Recognition of a bacterial SMI1/KNR4 family protein by a nanobody

The surface that this nanobody covers on its target, a bacterial SMI1/KNR4 family protein, is part strand and part helix. The strands supply mostly aromatic and aliphatic side chains, while the helical part sets small alanines among charged residues.

Target sequence: MEQLLTKTELPEWFSYPRKFLRIVEQNLLNFDPWIILEGERLRDHYTGLKKRYPYRDIVPFARREDNDDIMCWDKNNPHEVIIIHDFASEGYEYVGKFDSFWDWIRAAVEATIEYDE

Starting nanobody sequence: EVQLVESGGGLVQAGGSLRLSCAASGFLFKFQVMGWYRQAPGKQRVVVASINLNGGTDYSNSVKGRFTISRDNAKNTVYLQMNSLKPEDTAVYYCAKGRGFHAPRSTGEVAYWGQGTQVTVSS

Predicted structure:
């Protein structure tokens, strides 16, 4: 099982940004409660999102482990990343966005720092 | 360390207005859901309004159309403009920082609280 979606699995409009690949290459995959999706979990989420929200052109890359928030690339806004609340009723799944992948990384690190232990 | 400091409370006649401010520090303010809660004497603390990282707002039914939540990310400050105040708005108002990207619906979903500011509305 490939770690990420392959070119044949990915939609024609999408290729992974170099900055994302750098994070994966450095094995920076866990920002508890956020995790970068890989392998079978990534594919399960991708398939599930396509079934539940078929008019969205999105590619998932991370999820929160304490709820159903999924971070996605969006065909309609390729420089942003969006937050989809999976299993929400159609039309209620959009939560918000970050202006860049790096903005999400900053928020994910903040969430890790605030993790209550 | 996270701090939330409320100000702007006071005594006002019914029909009047107040503007609450919450100065925040110790976290990346612009990426957080912020909110206002209130607690009337002898009652549970309940949500009044919330604002997400993109400026989207949510209001309790009792304050819709009268209260406006806003944020200034440059000043790390969240505001509550309270218009057409009623005696039933009398409460301690608390600034709140959420844990995720969703409006906190219960007090258990709030990560940090301010100390509160008293609002008293007289007839």
């Amino acid at each position: 099982m490939e770690q990420l979606l392959t070119k044949t699995e990915l939609p024609e409009w999408f290729s992974y940004p170099r900055k994302f690949l750098r994070i994966v290459e450095q094995n920076l995959l866990n920002f508890d409660p956020w995790i970068i999706l890989e392998g079978e979990r990534l594919r399960d989420h991708y398939t599930g999102l396509k079934k539940r929200y078929p008019y969205r052109d999105i590619v998932p890359f991370a999820r929160r482990e304490d709820n159903d928030d999924i971070m996605c690339w969006d065909k309609n806004n390729p420089h942003e990343v969006i937050i989809i609340h999976d299993f929400a009723s159609e039309g209620y799944e959009y939560v918000g966005k970050f202006d860049s992948f790096w903005d999400w990384i900053r928020a994910a690190v903040e969430a890790t720092i605030e993790y209550d232990e | 360390e996270v701090q939330l400091v409320e100000s702007g409370g006071g005594l006002v006649q019914a029909g009047g207005s107040l503007r609450l401010s919450c100065a925040a520090s110790g976290f990346l303010f612009k990426f957080q859901v912020m909110g206002w809660y209130r607690q009337a004497p002898g009652k549970q603390r309940v949500v009044v309004a919330s604002i997400n990282l993109n400026g989207g707002t949510d209001y309790s039914n009792s304050v819709k159309g009268r209260f406006t939540i806003s944020r200034d990310n440059a000043k790390n400050t969240v505001y509550l403009q309270m218009n057409s105040l009623k005696p039933e708005d009398t409460a301690v108002y608390y600034c709140a920082k959420g844990r995720g990207f969703h409006a906190p619906r219960s007090t258990g979903e709030v990560a940090y609280w301010g100390q509160g500011t008293q609002v008293t509305v007289s007839s």

All structures and effects on binding described here are computed predictions, presumably reasonable but not measured. Residues are numbered sequentially along each chain, without an antibody numbering scheme.

In the starting design, the binder's CDR1 lies against the helical stretch from target D103 to E110, and CDR2 meets the strand carrying target K97 and F98. CDR3 reaches from target W34 and I83 to target E114, which forms a salt bridge with the binder's own K97. Each design is made from the running best and compared with it.

1. G56I adds a branched side chain in CDR2, where the glycine has no steady contact with the target. Predicted affinity rises greatly relative to the starting design, and the mutation is carried forward. I56 only grazes target V95. It may cover a little nonpolar surface or restrain the loop, but so light a contact does not explain so large a gain.

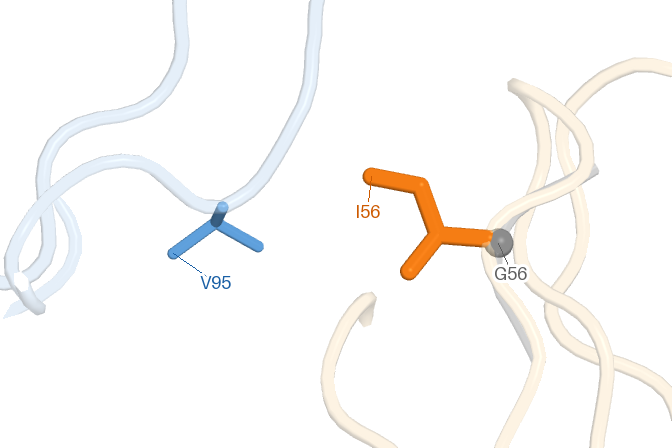
G56I beside target V95, with the old residue in gray, the new one in orange and the target in blue. Here and below, any dashes link polar atoms that lie close in one sampled model; some don't hold up in repeat predictions, and the text doesn't count them.

2. H102G removes a CDR3 histidine that hydrogen-bonds to target D69 and H85 and rests against both, as well as V95. In this binder, the mutation is predicted to impair binding severely, and it is not kept. G102 retains only a faint contact with target V95. The likely cost is the loss of the histidine's interactions, with nothing in this design to compensate.

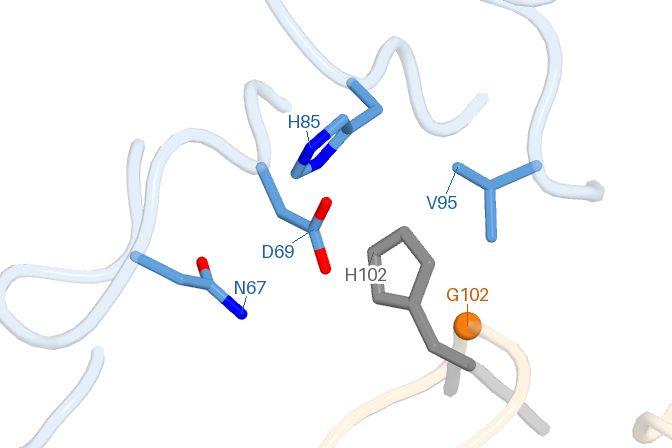
H102G with target N67, D69, H85 and V95.

3. R99L replaces a CDR3 arginine that lightly touches target R64 and E114. Modelled engagement of the target wanes, so the arginine stays. L99 brushes the same residues, and the contacts alone do not account for the difference. A positive charge may be useful near the acidic E114 of the target, even without a salt bridge.

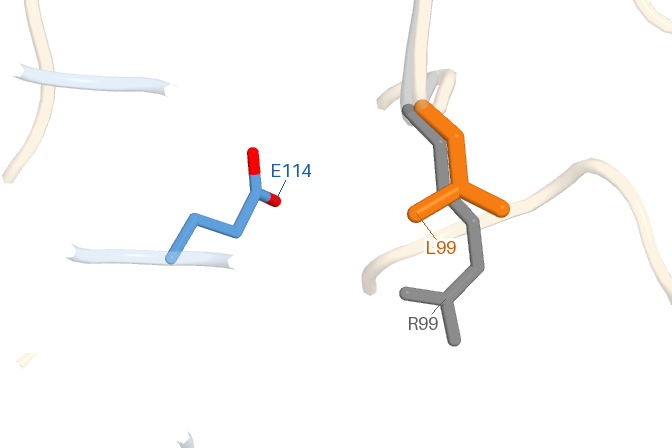
R99L near target E114.

4. I56V/R99K makes conservative changes to the isoleucine that grazes target V95 and the arginine that grazes target R64 and E114. Predicted affinity roughly matches that of the running best, which remains in place. V56 has no steady contact, while K99 keeps the arginine's light ones. Unless opposing effects cancel, a branched side chain at 56 and a long cationic one at 99 seem to preserve what matters.

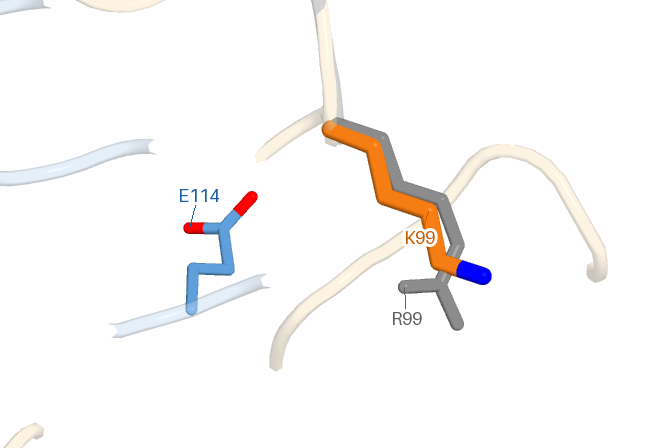
R99K near target E114.

5. L28D/N52W alters a CDR1 leucine that lies against target R106 and E110, and a CDR2 asparagine that hydrogen-bonds to the backbone of target V95. Together, the mutations are predicted to impair binding severely, and both are dropped. The binder cannot be placed on the target with confidence, so its new contacts are unknown. A carboxylate near target E110 and a bulky indole beside the strand are both plausible liabilities.

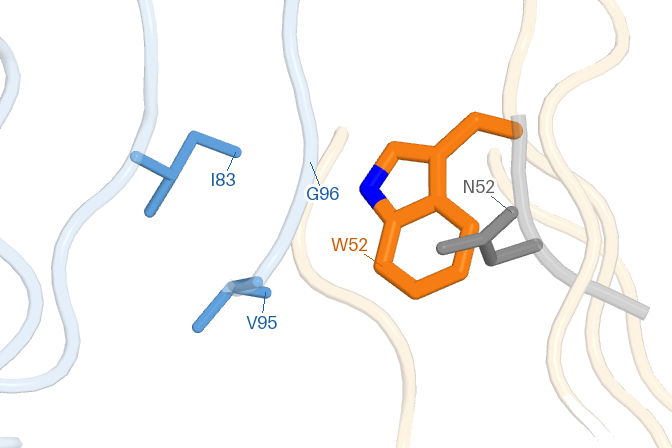
N52W with target I83, V95 and G96.

6. L28N/F31W changes the same leucine, against target R106 and E110, and a CDR1 phenylalanine seated among target F98, D103, R106 and A107. Computed engagement falls sharply, and the running best stands. W31 keeps the phenylalanine's partners, whereas N28 scarcely reaches target E110. Lost packing at 28 is the more visible explanation, although the larger ring at 31 may also fit less well.

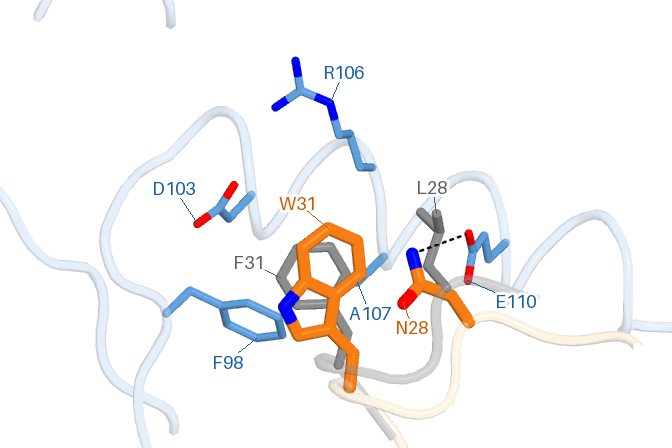
L28N/F31W with target F98, D103, R106, A107 and E110.

7. F101V shrinks the CDR3 residue that covers target W34, I83 and F98. Predicted affinity decreases, and the phenylalanine is retained. V101 contacts target I83 and V95 but no longer W34 or F98. Valine is probably too short to span this hydrophobic patch to its aromatic members.

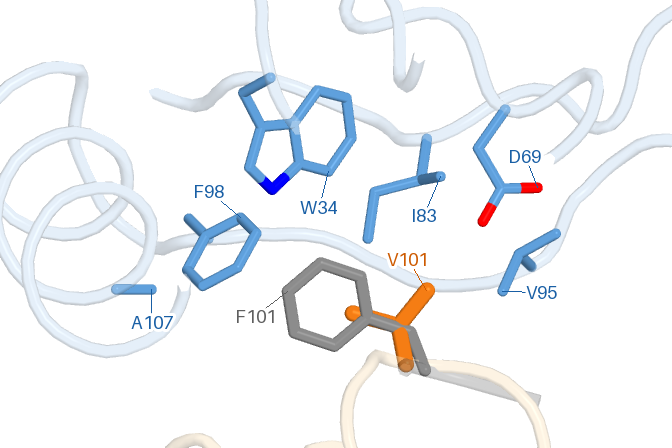
F101V with target residues including W34, I83, V95 and F98.

8. Q32W replaces a CDR1 glutamine that has only a marginal contact with target E110. The mutation improves modelled binding and joins G56I in the running best. W32 lies over target A107, E110 and A111 and hydrogen-bonds to E110; elsewhere, the backbone of binder R99 gains a hydrogen bond to target R64. The small alanines presumably leave room on the helix for a broad ring, and tryptophan can cover them while offering a donor to the glutamate.

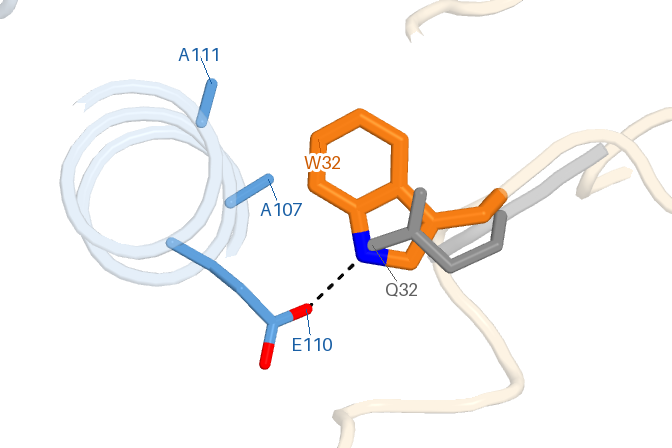
Q32W with target A107, E110 and A111.

9. L53Y/R99N changes a CDR2 leucine resting on target F98 and the arginine whose backbone now bonds to target R64. Predicted engagement weakens greatly, and neither mutation is kept. No reliable arrangement of the complex emerges. Tyrosine may be too large for the leucine's place, and asparagine gives up length and charge, but this design cannot apportion the loss.

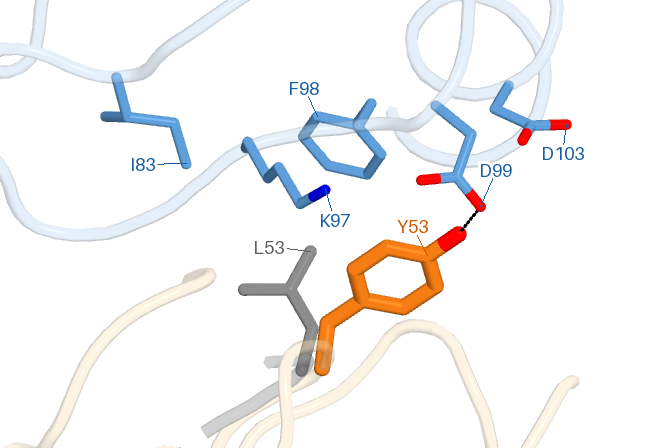
L53Y with target I83, K97, F98, D99 and D103.

10. R99T/A111V puts β-branched residues in CDR3, replacing the arginine bonded through its backbone to target R64 and an alanine that sits against target E114. Predicted affinity declines, leaving the running best as it is. T99 keeps the backbone bond, but V111 has no steady contact, and binder Y112 also loses its packing against target E114. The pair appears to loosen the fit around that glutamate, with either mutation possibly responsible.

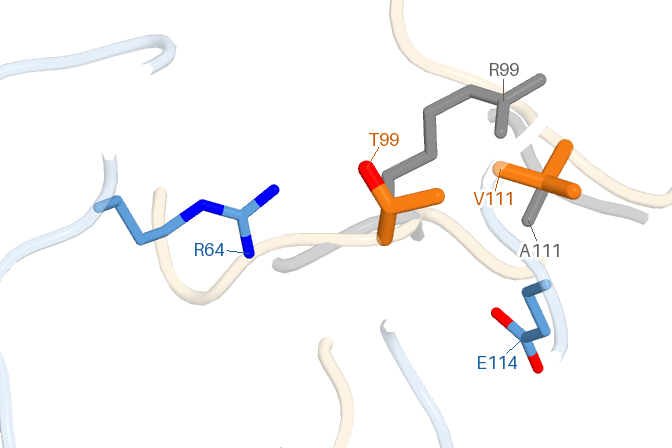
Binder mutations R99T/A111V with target R64 and E114.

11. H102G/A103P removes the histidine that contacts target D69, H85 and V95, and puts proline in place of the neighbouring alanine, which has no steady contact. The pair is predicted to improve binding, and both mutations are carried forward. G102 merely brushes target V95 and P103 has no lasting contact, but binder F101 now also reaches target A107. A flexible glycine followed by a constrained proline may favor a turn that seats F101 better. The contrast with design 2 suggests that the effect of H102G depends on context, which here includes W32 as well as the proline.

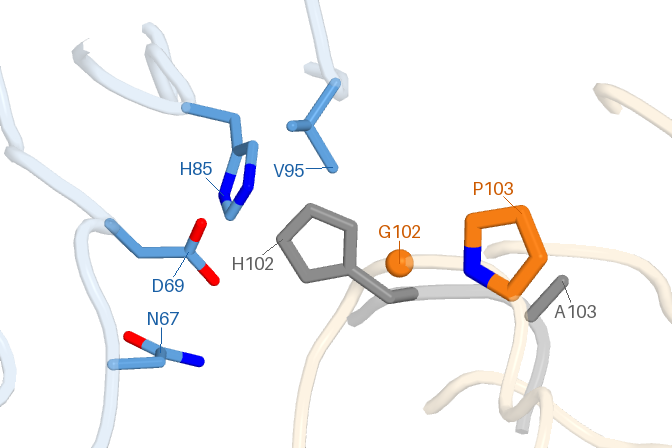
H102G/A103P with target N67, D69, H85 and V95.

12. F27R places a charge in CDR1, where the phenylalanine only skims target E110. Modelled engagement drops steeply, and the mutation is set aside. R27 has no steady contact, binder L28 loses a backbone hydrogen bond to target E110, and binder W32 loses its packing against target A107 and A111. F27 probably supports the shape of the loop and so positions its neighbours.

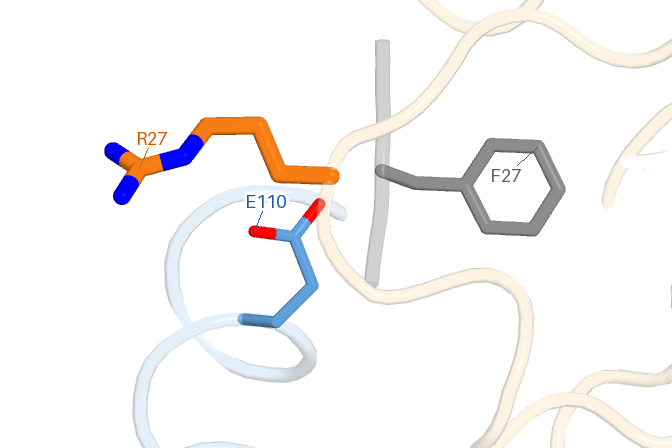
F27R near target E110.

13. R99G strips the side chain from the residue whose backbone bonds to target R64. Predicted affinity falls far below that of the running best, which keeps its arginine. The backbone bond survives in G99 and therefore does not explain the result. Loss of charge and greater freedom in CDR3 are possible causes.

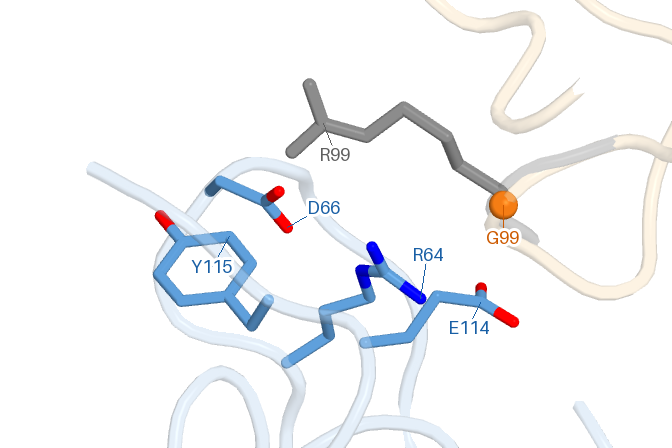
R99G with target R64, D66, E114 and Y115.

14. F31R substitutes arginine for the ring lodged among target F98, D103, R106 and A107. The mutation is expected to impair binding severely and is not adopted. The position of the binder becomes too uncertain for contacts to be assigned. F31 bridges strand and helix, and a flexible, charged side chain is likely a poor substitute, especially beside target R106.

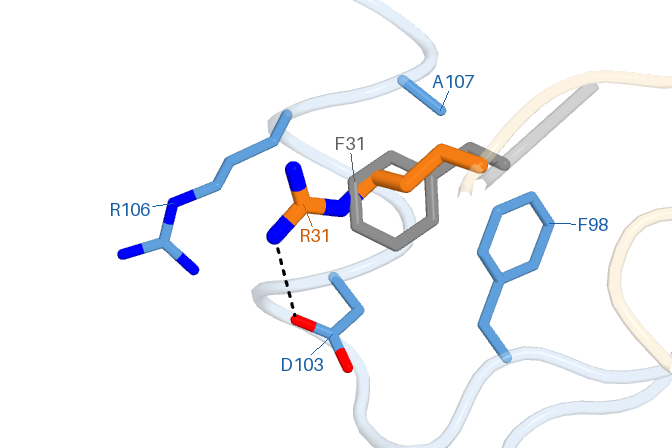
F31R with target F98, D103, R106 and A107.

15. F101I puts an aliphatic side chain in place of the ring that now contacts target W34, I83, F98 and A107. Computed engagement wanes markedly, so F101 stays. I101 meets target I83, V95 and F98 but misses W34 and A107. Both valine and isoleucine thus lose target W34, suggesting that the patch calls for the reach and flat shape of a ring as well as hydrophobicity.

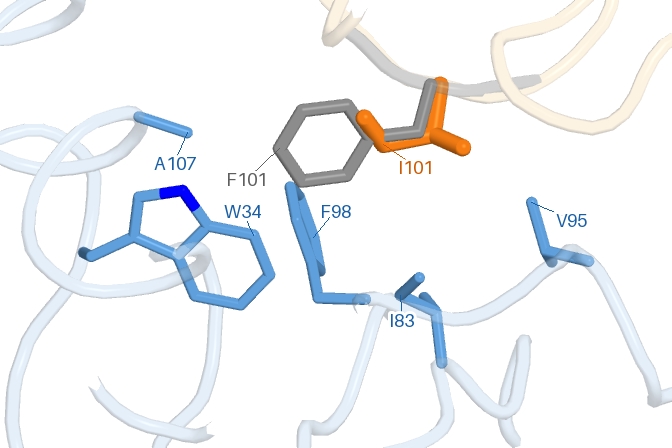
F101I with target W34, I83, V95, F98 and A107.

16. W32Q restores the starting glutamine where tryptophan covers target A107, E110 and A111 and bonds to E110. Predicted affinity decreases greatly, and the tryptophan remains. Q32 hardly touches target E110; binder L28 also loses its backbone bond to that residue, and binder F101 its contact with target A107. Beyond its own contacts, W32 appears to help hold both CDR1 and CDR3 against the helix.

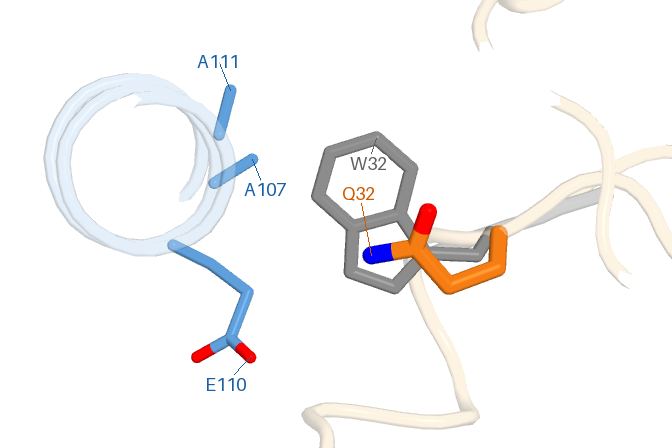
W32Q with target A107, E110 and A111.

17. L28R/Y112R replaces the leucine lying against target R106 and E110, with its backbone bond to E110, and a CDR3 tyrosine lying against target E114. The pair strongly impairs modelled binding and is discarded. R112 forms a salt bridge with target E117, while R28 keeps the leucine's contacts but brings its charge close to target R106. Repulsion there, perhaps with the loss of the tyrosine's packing, seems to outweigh any benefit of the new ion pair.

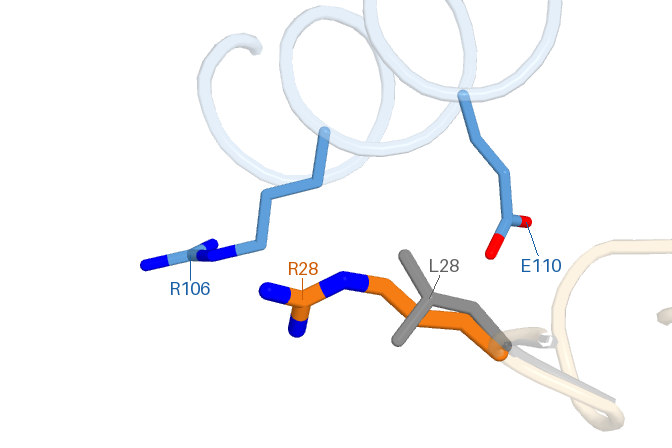
L28R with target R106 and E110.

18. L28R alone changes the leucine against target R106 and E110 while leaving binder Y112 intact. Predicted engagement diminishes sharply, and the running best is unchanged. R28 again preserves the packing and backbone bond, and again sits near the like charge of target R106. This mutation is sufficient for a large loss, probably through repulsion, so design 17 says little about Y112R itself.

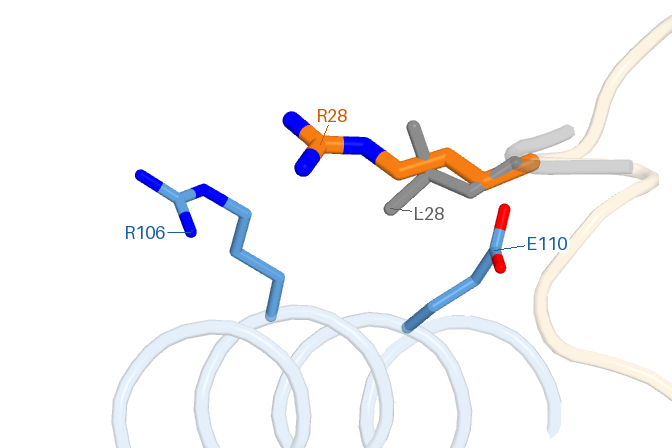
L28R beside target R106 and E110.

19. R99N puts a short, neutral amide at the position whose backbone bonds to target R64. Predicted affinity is greatly reduced, and the mutation is not kept. N99 retains that bond, so the contacts offer no explanation. Among the replacements at 99, only lysine, tested with I56V, holds level, which points to a preference for a long, positive side chain.

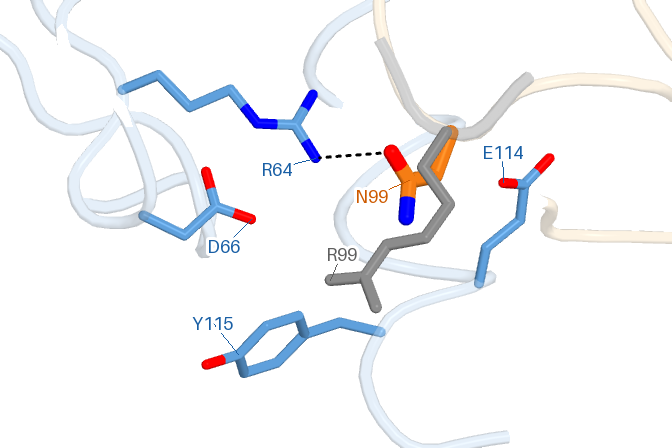
R99N with target R64, D66, E114 and Y115.

The best of the series is design 11, which carries Q32W/G56I/H102G/A103P. Its interface is modelled with confidence, and its predicted binding is far better than that of the starting design.

Final nanobody sequence: EVQLVESGGGLVQAGGSLRLSCAASGFLFKFWVMGWYRQAPGKQRVVVASINLNGITDYSNSVKGRFTISRDNAKNTVYLQMNSLKPEDTAVYYCAKGRGFGPPRSTGEVAYWGQGTQVTVSS

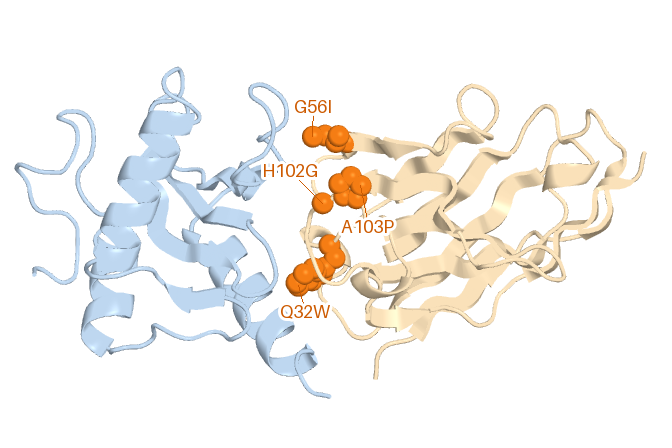
The whole final complex, with the target in pale blue, the binder in pale orange and the side chains that differ from the start as orange spheres.

Against this target, the predictions favor a binder with an aromatic core: F101 on the patch formed by target W34, I83 and F98, F31 between target F98 and the helix, and W32 over target A107 and A111 with a hydrogen bond to E110. Leucines flank this core, binder L28 against target R106 and E110 and binder L53 against target F98. In the best design, binder N52 and N54 bond to the target's strand backbone, and binder K97, A111 and Y112 gather around target E114, although these five residues and L53 are never varied alone.

The predictions also favor several residues whose side chains make little or no contact: phenylalanine at binder position 27, isoleucine or perhaps valine at 56, arginine or perhaps lysine at 99, and glycine and proline together at 102 and 103. They disfavor charged or polar residues at 28, arginine at 27 or 31, branched aliphatic residues at 101, glutamine at 32, and short or neutral residues at 99. Glycine at 102 is favored only in the design that also has P103 and W32, and is best avoided on its own.